The target, an ankyrin repeat domain-containing protein from Actinomycetes, poses a problem of mixed chemistry. Its largely helical binding site sets acidic side chains beside hydrophobic ones, so a binder has to cover the nonpolar surface without leaving nearby charges buried and unpaired. The structures and outcomes that follow come from a structural model and are plausible predictions, unverified by experiment.

Target sequence: MDMSPAHRAVEMEDLEALRDLLDRGVDVNEEHDGLTLLHHSIDVEIDGHVQTGKPLHVDTTAYLLSRGADPRRRSGGGSGISAEHMAFVEGHWLALSLIREWIRLHPE

Starting binder, a 63-residue minibinder: RRLSLKNRFKSRKELKAFRKELLKRWRENGGDEEVRREVVREMREFRKRLFEKLLEEEEKEEQ

Computed backbone of the complex, before any changes:
């Protein structure tokens, strides 16, 4: 199974393609093969840091949050963990900091 | 350090499965912070090994 266009944009960190897809109405909370776009972006950002030694960044995750991605949503149709919990366990401290502030500003 | 899209997709599946096992261990230990640090370290080591394995496989297929 190939990635959806939006998940491919996240995989490649192609923010312009991601923006264009979201502007055309793609669901920012889209889940494909057990990953929401937000979970996928956290995974990609940690990979980049770990595999290349480049500084950790949060560009794609921050953009998805700005477009309304829900960090409380659990992966796997609700059977998995939320993006917040994933950021915590993965040690993605930039994403965790951003998500926790988002959650504080958007109480349920 | 550029895996094909096919192998990037494969790696996401393997990472998800391995992360699930490590999270189970962390929860079984009451969410202990020392165990969390070990989980993070082990997850990062796994990411590196998986990347190296898949990249090596792509290089053999290109020969």
């Amino acid at each position: 199974m190939d990635m959806s266009p939006a998940h491919r944009a996240v995989e490649m960190e192609d923010l312009e393609a991601l923006r264009d897809l979201l502007d055309r109405g793609v669901d920012v909370n889209e889940e494909h093969d057990g990953l929401t776009l937000l979970h996928h972006s956290i995974d990609v950002e940690i990979d980049g840091h770990v595999q290349t030694g480049k500084p950790l960044h949060v560009d794609t995750t921050a953009y998805l949050l700005s477009r309304g991605a829900d960090p409380r949503r659990r992966s796997g149709g609700g059977s998995g963990i939320s993006a917040e919990h994933m950021a915590f366990v993965e040690g993605h401290w930039l994403a965790l900091s951003l998500i926790r502030e988002w959650i504080r500003l958007h109480p349920e | 350090r550029r895996l094909s899209l096919k192998n990037r997709f494969k790696s996401r599946k393997e990472l998800k499965a391995f992360r699930k096992e490590l999270l189970k261990r962390w929860r079984e230990n009451g969410g202990d912070e020392e165990v969390r640090r070990e989980v993070v370290r082990e997850m990062r080591e796994f990411r590196k090994r998986l990347f190296e394995k898949l990249l090596e496989e792509e290089e053999k297929e290109e020969q």

The starting binder meets the target with two helices. On the first, R8, R12 and R19 form salt bridges, F9 lies against target M1, M3 and D33, and L23 and W26 rest on target I81, F88 and V89. The second helix contributes R36, V39, V40, R44, R47 and F51. Every mutation is made in the binder, on the best design so far, called the incumbent.

The first design carries R12N and R19K, and it is predicted to fall far short of the incumbent. R12 bridges target E11, D43 and D47, while R19 bridges target D43 and E90 and lies against M86. The variant has no reliable pose. Asparagine is short and neutral, and lysine keeps the charge without arginine's broad hydrogen-bonding head, so either could weaken the pairing with these acids.

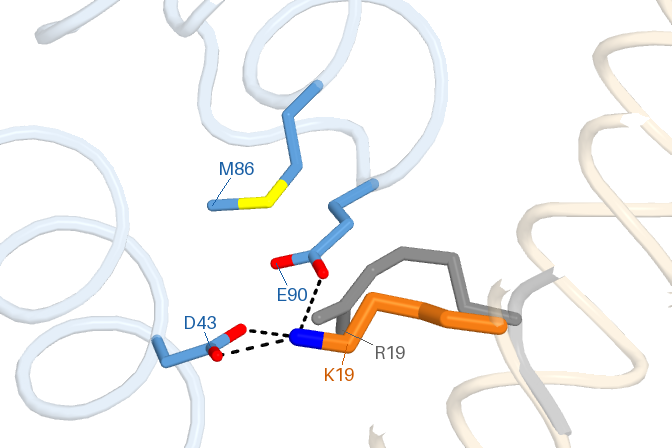
R19K near target D43, M86 and E90, with the old side chain in gray, the new one in orange and target residues in blue. The close-ups each come from a single predicted structure, whose polar contacts are dashed; a bond that most other predictions lack is treated as absent in the text.

Next come R19P and R47I, which, per the model, probably lower affinity sharply. Binder R47 forms salt bridges with target D43, D47 and E90, hydrogen-bonds to the D43 backbone and touches I46. Isoleucine offers these acids nothing, and proline both removes the charge at binder position 19 and tends to disrupt a helix. The model cannot place the variant with confidence.

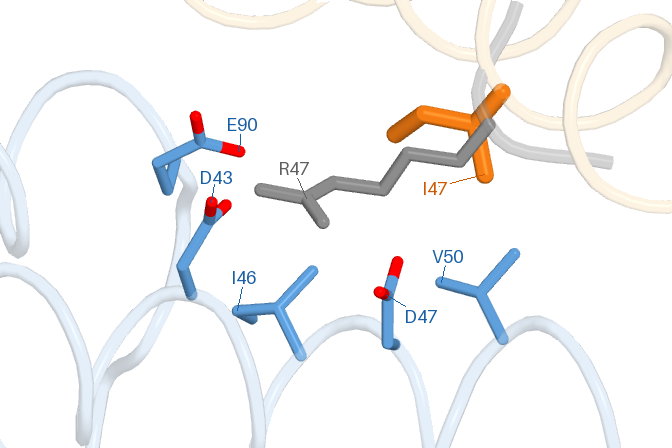
R47I overlaid on the incumbent's pose, near target D43, I46, D47 and E90.

In simulations of the complex, the R19L and F51L variant is predicted to bind far less favorably than the incumbent. Leucine suits a helix and might cover target M86, but it cannot replace the salt bridges of R19. At binder position 51, it offers target Q51 a smaller face than phenylalanine does. No dependable pose emerges to separate the two effects.

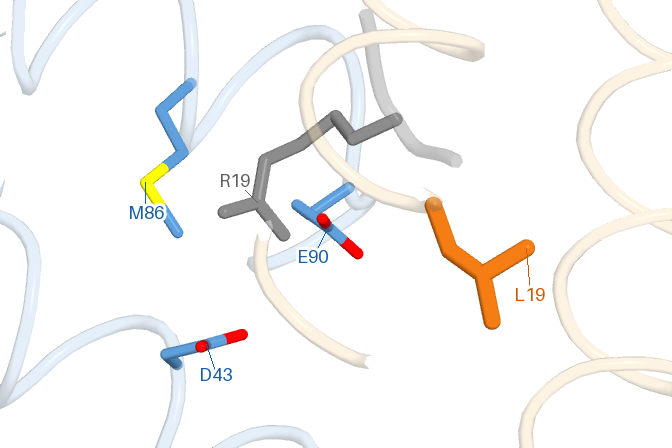
R19L overlaid on the incumbent's pose, near target D43, M86 and E90.

The binder bearing R19I and R47E is predicted to underperform the incumbent by a wide margin. Both arginines that pair with target D43 and E90 are gone, and the glutamate would put negative charge among acids. Lost attraction and added repulsion plausibly explain why the binder finds no settled position.

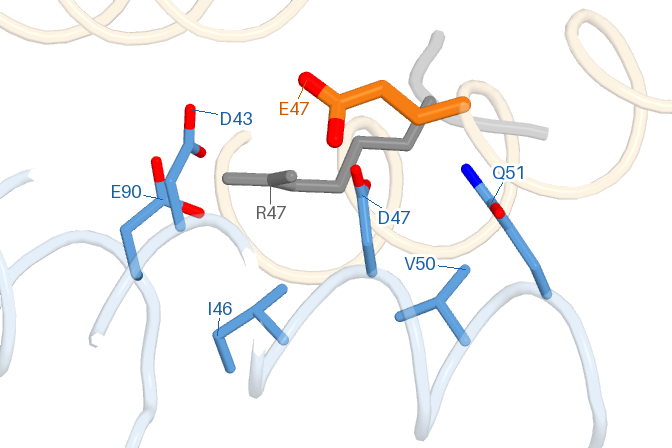
R47E overlaid on the incumbent's pose, near target D43, D47 and E90.

R36K with L50V probably costs a great deal of affinity, according to the model. Binder R36 rests on target F88, L50 has no lasting target contact, and the variant's placement is uncertain. Valine favors helices less than leucine does and might unsettle the binder itself, but the contacts do not explain the result.

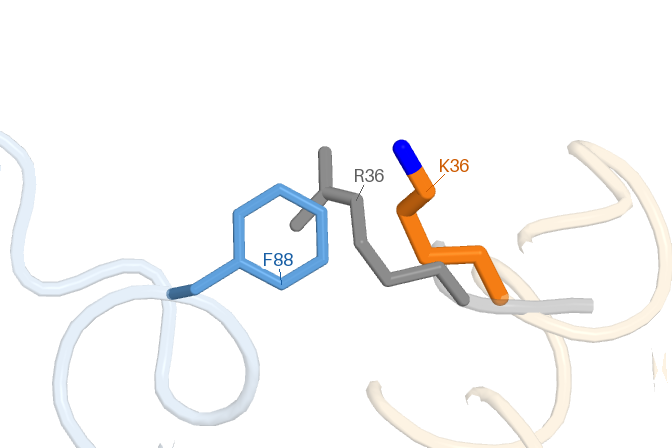
R36K overlaid on the incumbent's pose, near target F88.

The W26F and V39I variant is predicted to bind more favorably and becomes the incumbent. Binder W26 lies on target F88, whereas F26 makes no consistent contact, and I39 only grazes target V89, which V39 sits against. Elsewhere, binder R12 loses its packing on target V44, R19 its packing on E90, and R44 its hydrogen bond to the G91 backbone. A smaller ring and a larger aliphatic group may fit better between the binder's helices, but the contacts do not account for the gain.

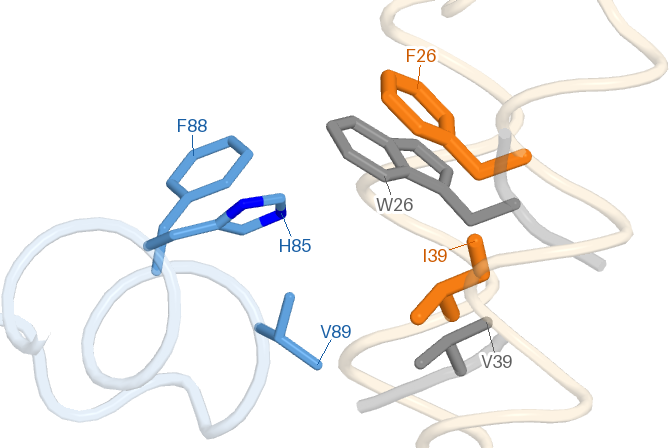
W26F and V39I beside target H85, F88 and V89.

On this new background, R12I with R36V is predicted to perform much worse than the incumbent. The mutations remove the salt bridges from binder R12 to target E11 and D47 and shorten the side chain that reaches target F88. With no trustworthy pose, the lost charge pairing is a reasonable suspect, although two beta-branched residues could also strain the helices.

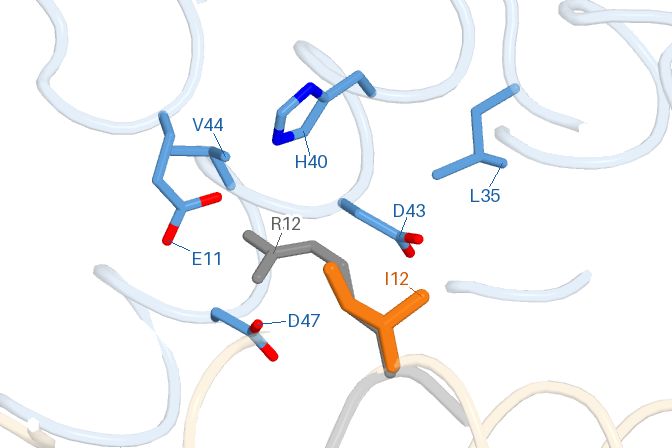
R12I overlaid on the incumbent's pose, near target E11, D43 and D47.

Per the model, F51Y alone probably lowers affinity steeply. Binder F51 lies against target Q51, and tyrosine keeps that ring while adding only a hydroxyl. The variant nevertheless has no reliable pose, a result that the old contact does not explain.

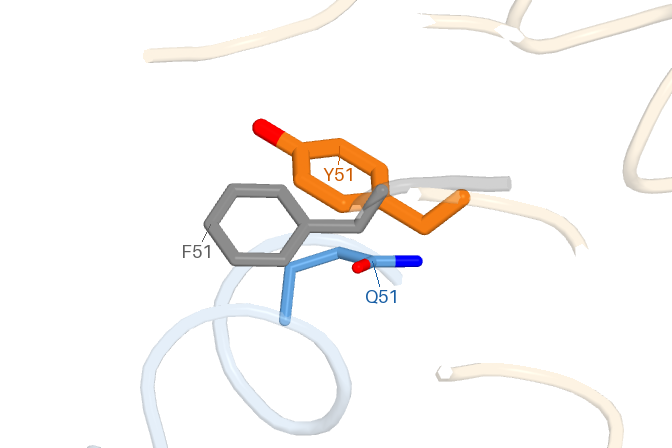
F51Y beside target Q51.

In simulation, the K13E and R44E variant is computed to bind much less favorably than the incumbent. Binder K13 brushes target D33 and R44 lies on target V50, but neither glutamate keeps a steady contact. Both mutations reverse a positive charge, so repulsion from the acidic site is a likely contributor.

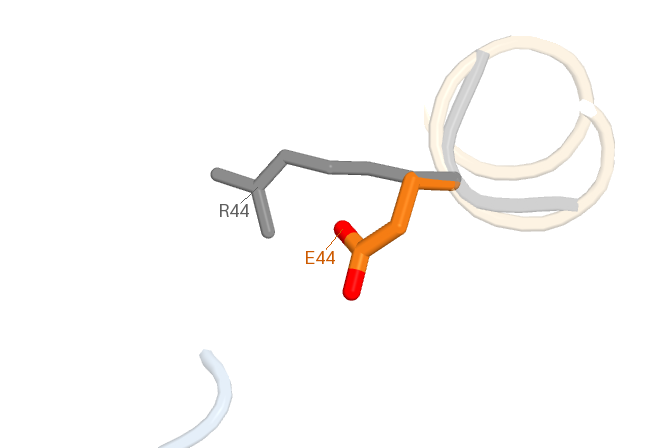
R44E with the old binder overlaid on the new pose, and no target residue close enough to be drawn.

The design bearing F9W and R47Y is expected to trail the incumbent badly. Binder F9 covers target M1 and M3, and R47 bridges target D43, D47 and E90. Tryptophan preserves aromatic character, whereas tyrosine gives up the charge, which makes R47Y the likelier cause on chemical grounds. The model offers no firm pose to check this against.

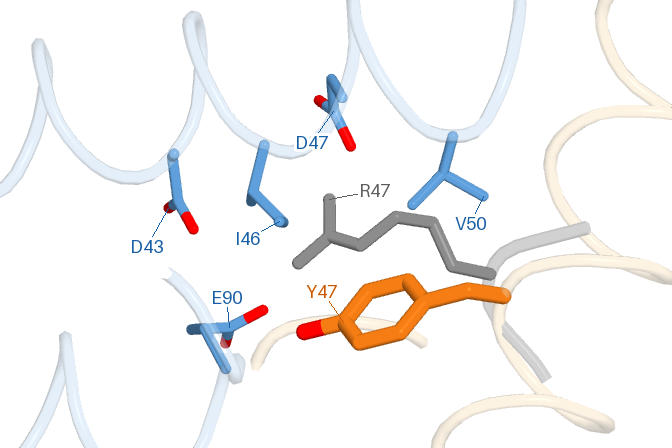
R47Y overlaid on the incumbent's pose, near target D43, D47 and E90.

E33F, according to the model, probably brings a large drop in affinity. Binder E33 only skims target F88, and although a phenylalanine might seem a natural partner for that ring, the variant cannot be placed reliably. The glutamate may help to stabilize the start of the second helix, but its faint contact offers no explanation.

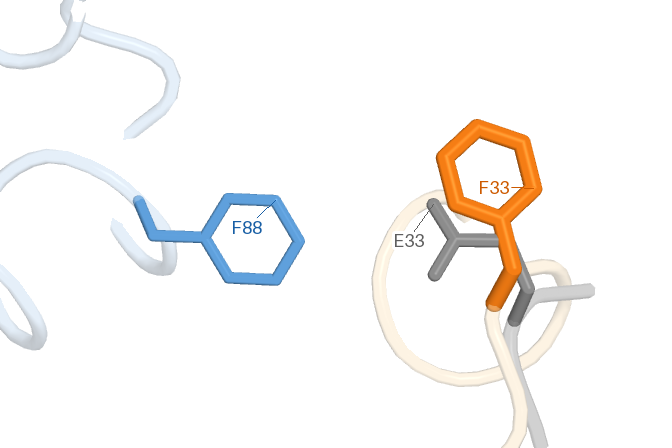
E33F overlaid on the incumbent's pose, near target F88.

Combining R36K and F51Y gives a variant that is predicted to bind more favorably, and both mutations pass into the new incumbent. Binder K36 rests on target F88 as the arginine does. Y51 keeps the ring against target Q51 and adds a hydrogen bond to its backbone, while binder R8 and K48 lose their packing on target E11 and V50, respectively. The hydrogen bond may help, but F51Y fares poorly alone, as does R36K alongside L50V. The gain appears to depend on the combination, for reasons the contacts leave open.

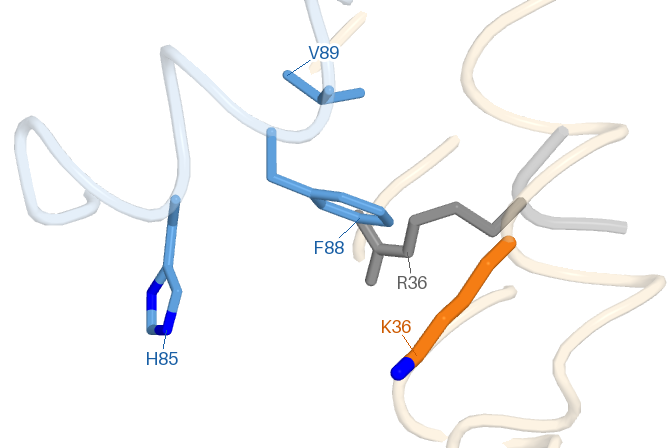
R36K beside target H85, F88 and V89.

The binder bearing L3H is predicted to underperform this incumbent severely. L3, in the binder's N-terminal loop, lies against target Q51 and hydrogen-bonds to it through its own backbone. Histidine has the same backbone groups, so the absence of a reliable pose suggests that the leucine side chain helps to hold the loop in place.

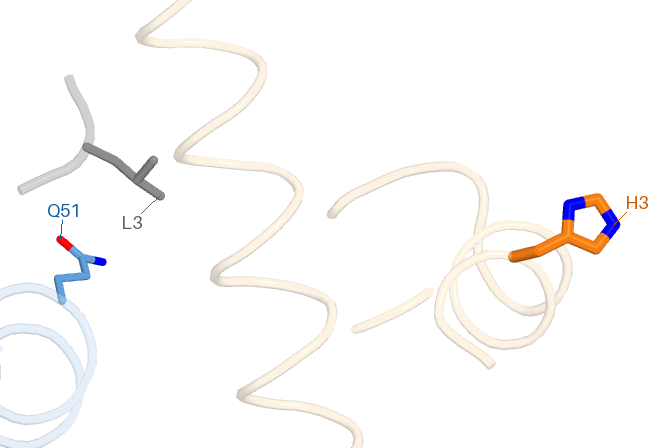
L3H overlaid on the incumbent's pose, near target Q51.

Per the model, R19M with R44E probably weakens binding greatly. Binder R19 now lies across target M86 and V89 and bridges E90, while R44 just reaches target H49. Methionine could mimic arginine's nonpolar stem but not its salt bridge, and the glutamate again adds negative charge near an acidic surface. The variant's position is unresolved, and either mutation could be responsible.

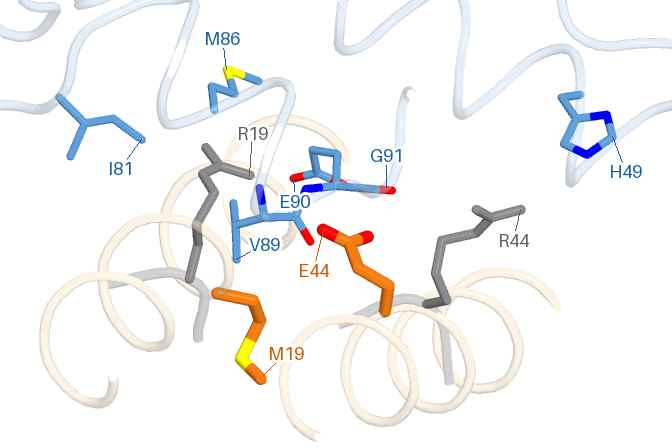
R19M and R44E overlaid on the incumbent's pose, near target H49, M86, V89 and E90.

In simulation, the L5M and F9W variant is predicted to bind about as favorably as the incumbent, which stays in place. Binder L5 touches target E11, and M5 extends this to M3 and M12. F9 touches target M3, and W9 also reaches D33, L35 and H40. Binder R2 gains a salt bridge to target D47 as R47 loses its own, and R19 and L22 gain packing on target E90 and V89, respectively. Wider coverage thus brings no clear benefit. The tolerance of tryptophan here also supports suspecting R47Y in the earlier pair, although the background differs.

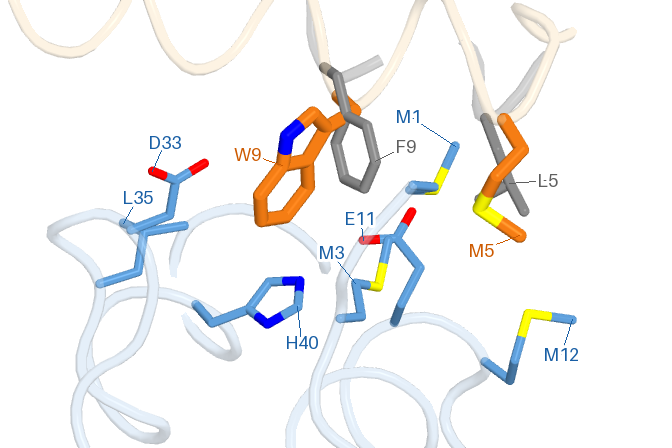
L5M and F9W beside target M3, E11, M12, D33, L35 and H40.

The design with R47H and Y51H is predicted to perform far below the incumbent. Histidine is short and mostly neutral, a poor substitute for binder R47 among target D43, D47 and E90. At binder position 51, it may not reach the target Q51 backbone as tyrosine does. No convincing pose is found.

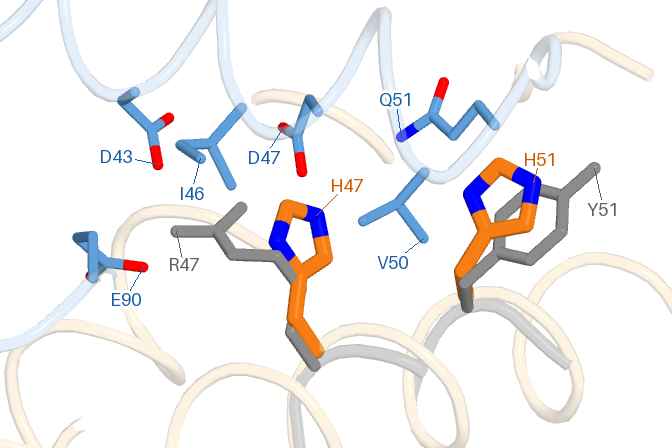
R47H and Y51H overlaid on the incumbent's pose, near target D43, D47, Q51 and E90.

L3Q probably reduces affinity heavily, by the model's estimate. The variant has no secure pose in which to retain the loop's packing and backbone hydrogen bond with target Q51. As with histidine, a polar side chain does not stand in for leucine, which suggests that nonpolar packing matters at this position.

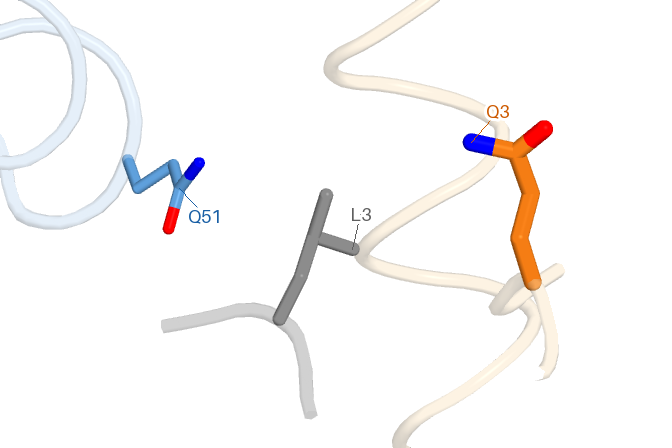
L3Q overlaid on the incumbent's pose, near target Q51.

The F9K variant is computed to bind more favorably in the modelled complex and takes over as incumbent. Binder K9 lies against target M3 as the phenylalanine does, so an aromatic ring seems unnecessary there. Farther along the helix, R19 gains packing on target E90, L22 on V89 and L23 on F88. Lysine forms no salt bridge, but its charge may complement the acidic surface at a distance, something neither phenylalanine nor tryptophan can do.

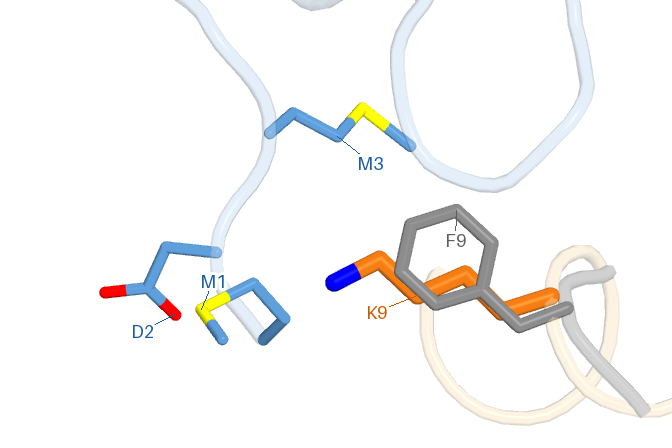
F9K beside target M1, D2 and M3.

The binder bearing R44N is predicted to perform like the incumbent, and the mutation is not kept. R44 lies on target I46 and V50, whereas N44 only grazes E90. Binder R1 gains a backbone hydrogen bond with target Q51 and R2 gains packing on D47, while the contacts just gained by R19, L22 and L23 disappear. These shifts may offset one another. A neutral residue seems acceptable here, although both designs with glutamate fare poorly.

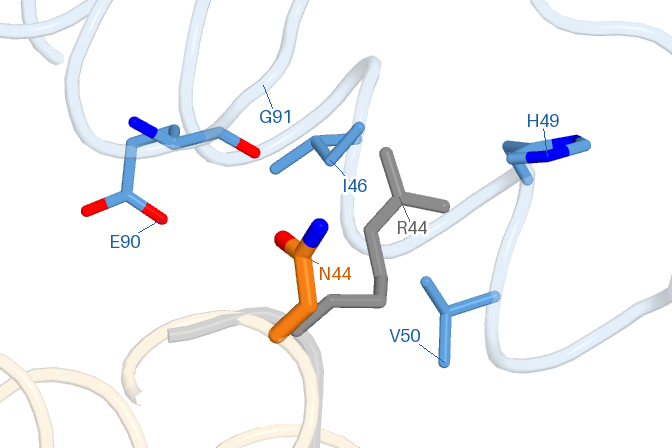
R44N beside target I46, V50 and E90.

The best design overall carries F9K, W26F, R36K, V39I and F51Y. It is predicted to bind far better than the starting binder, with a confidently modelled interface.

Final sequence: RRLSLKNRKKSRKELKAFRKELLKRFRENGGDEEVKREIVREMREFRKRLYEKLLEEEEKEEQ

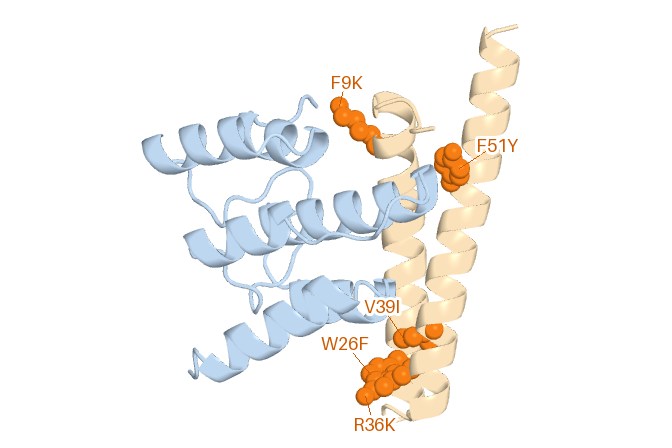
The whole final complex, with the target in pale blue, the binder in pale orange and the side chains that differ from the start as orange spheres.

Above all, the predictions favor long, positively charged side chains facing the target's acids. In the final model, binder R8 pairs with target E11, R12 with E11 and D43, R19 with E90, and R47 with D43, D47 and E90. Every design that replaces R12, R19 or R47 fares much worse, although each carries two mutations, so the evidence is cumulative. Lysine is favored over phenylalanine at binder position 9, beside target M3.

The target's patch of I81, F88 and V89 calls for nonpolar cover, supplied in the final model by binder L22, L23, F26, I39 and M43 and the stem of K36. Around target Q51, the predictions favor leucine at binder position 3 and a ring at 51, with tyrosine helping only in company with K36, while binder R2 adds a hydrogen bond. They argue against polar replacements for L3, phenylalanine at 33, and acidic substitutions at 13, 44 or 47, though the acids appear only in paired mutations. Extra bulk at binder positions 5 and 9 is tolerated but brings no predicted gain.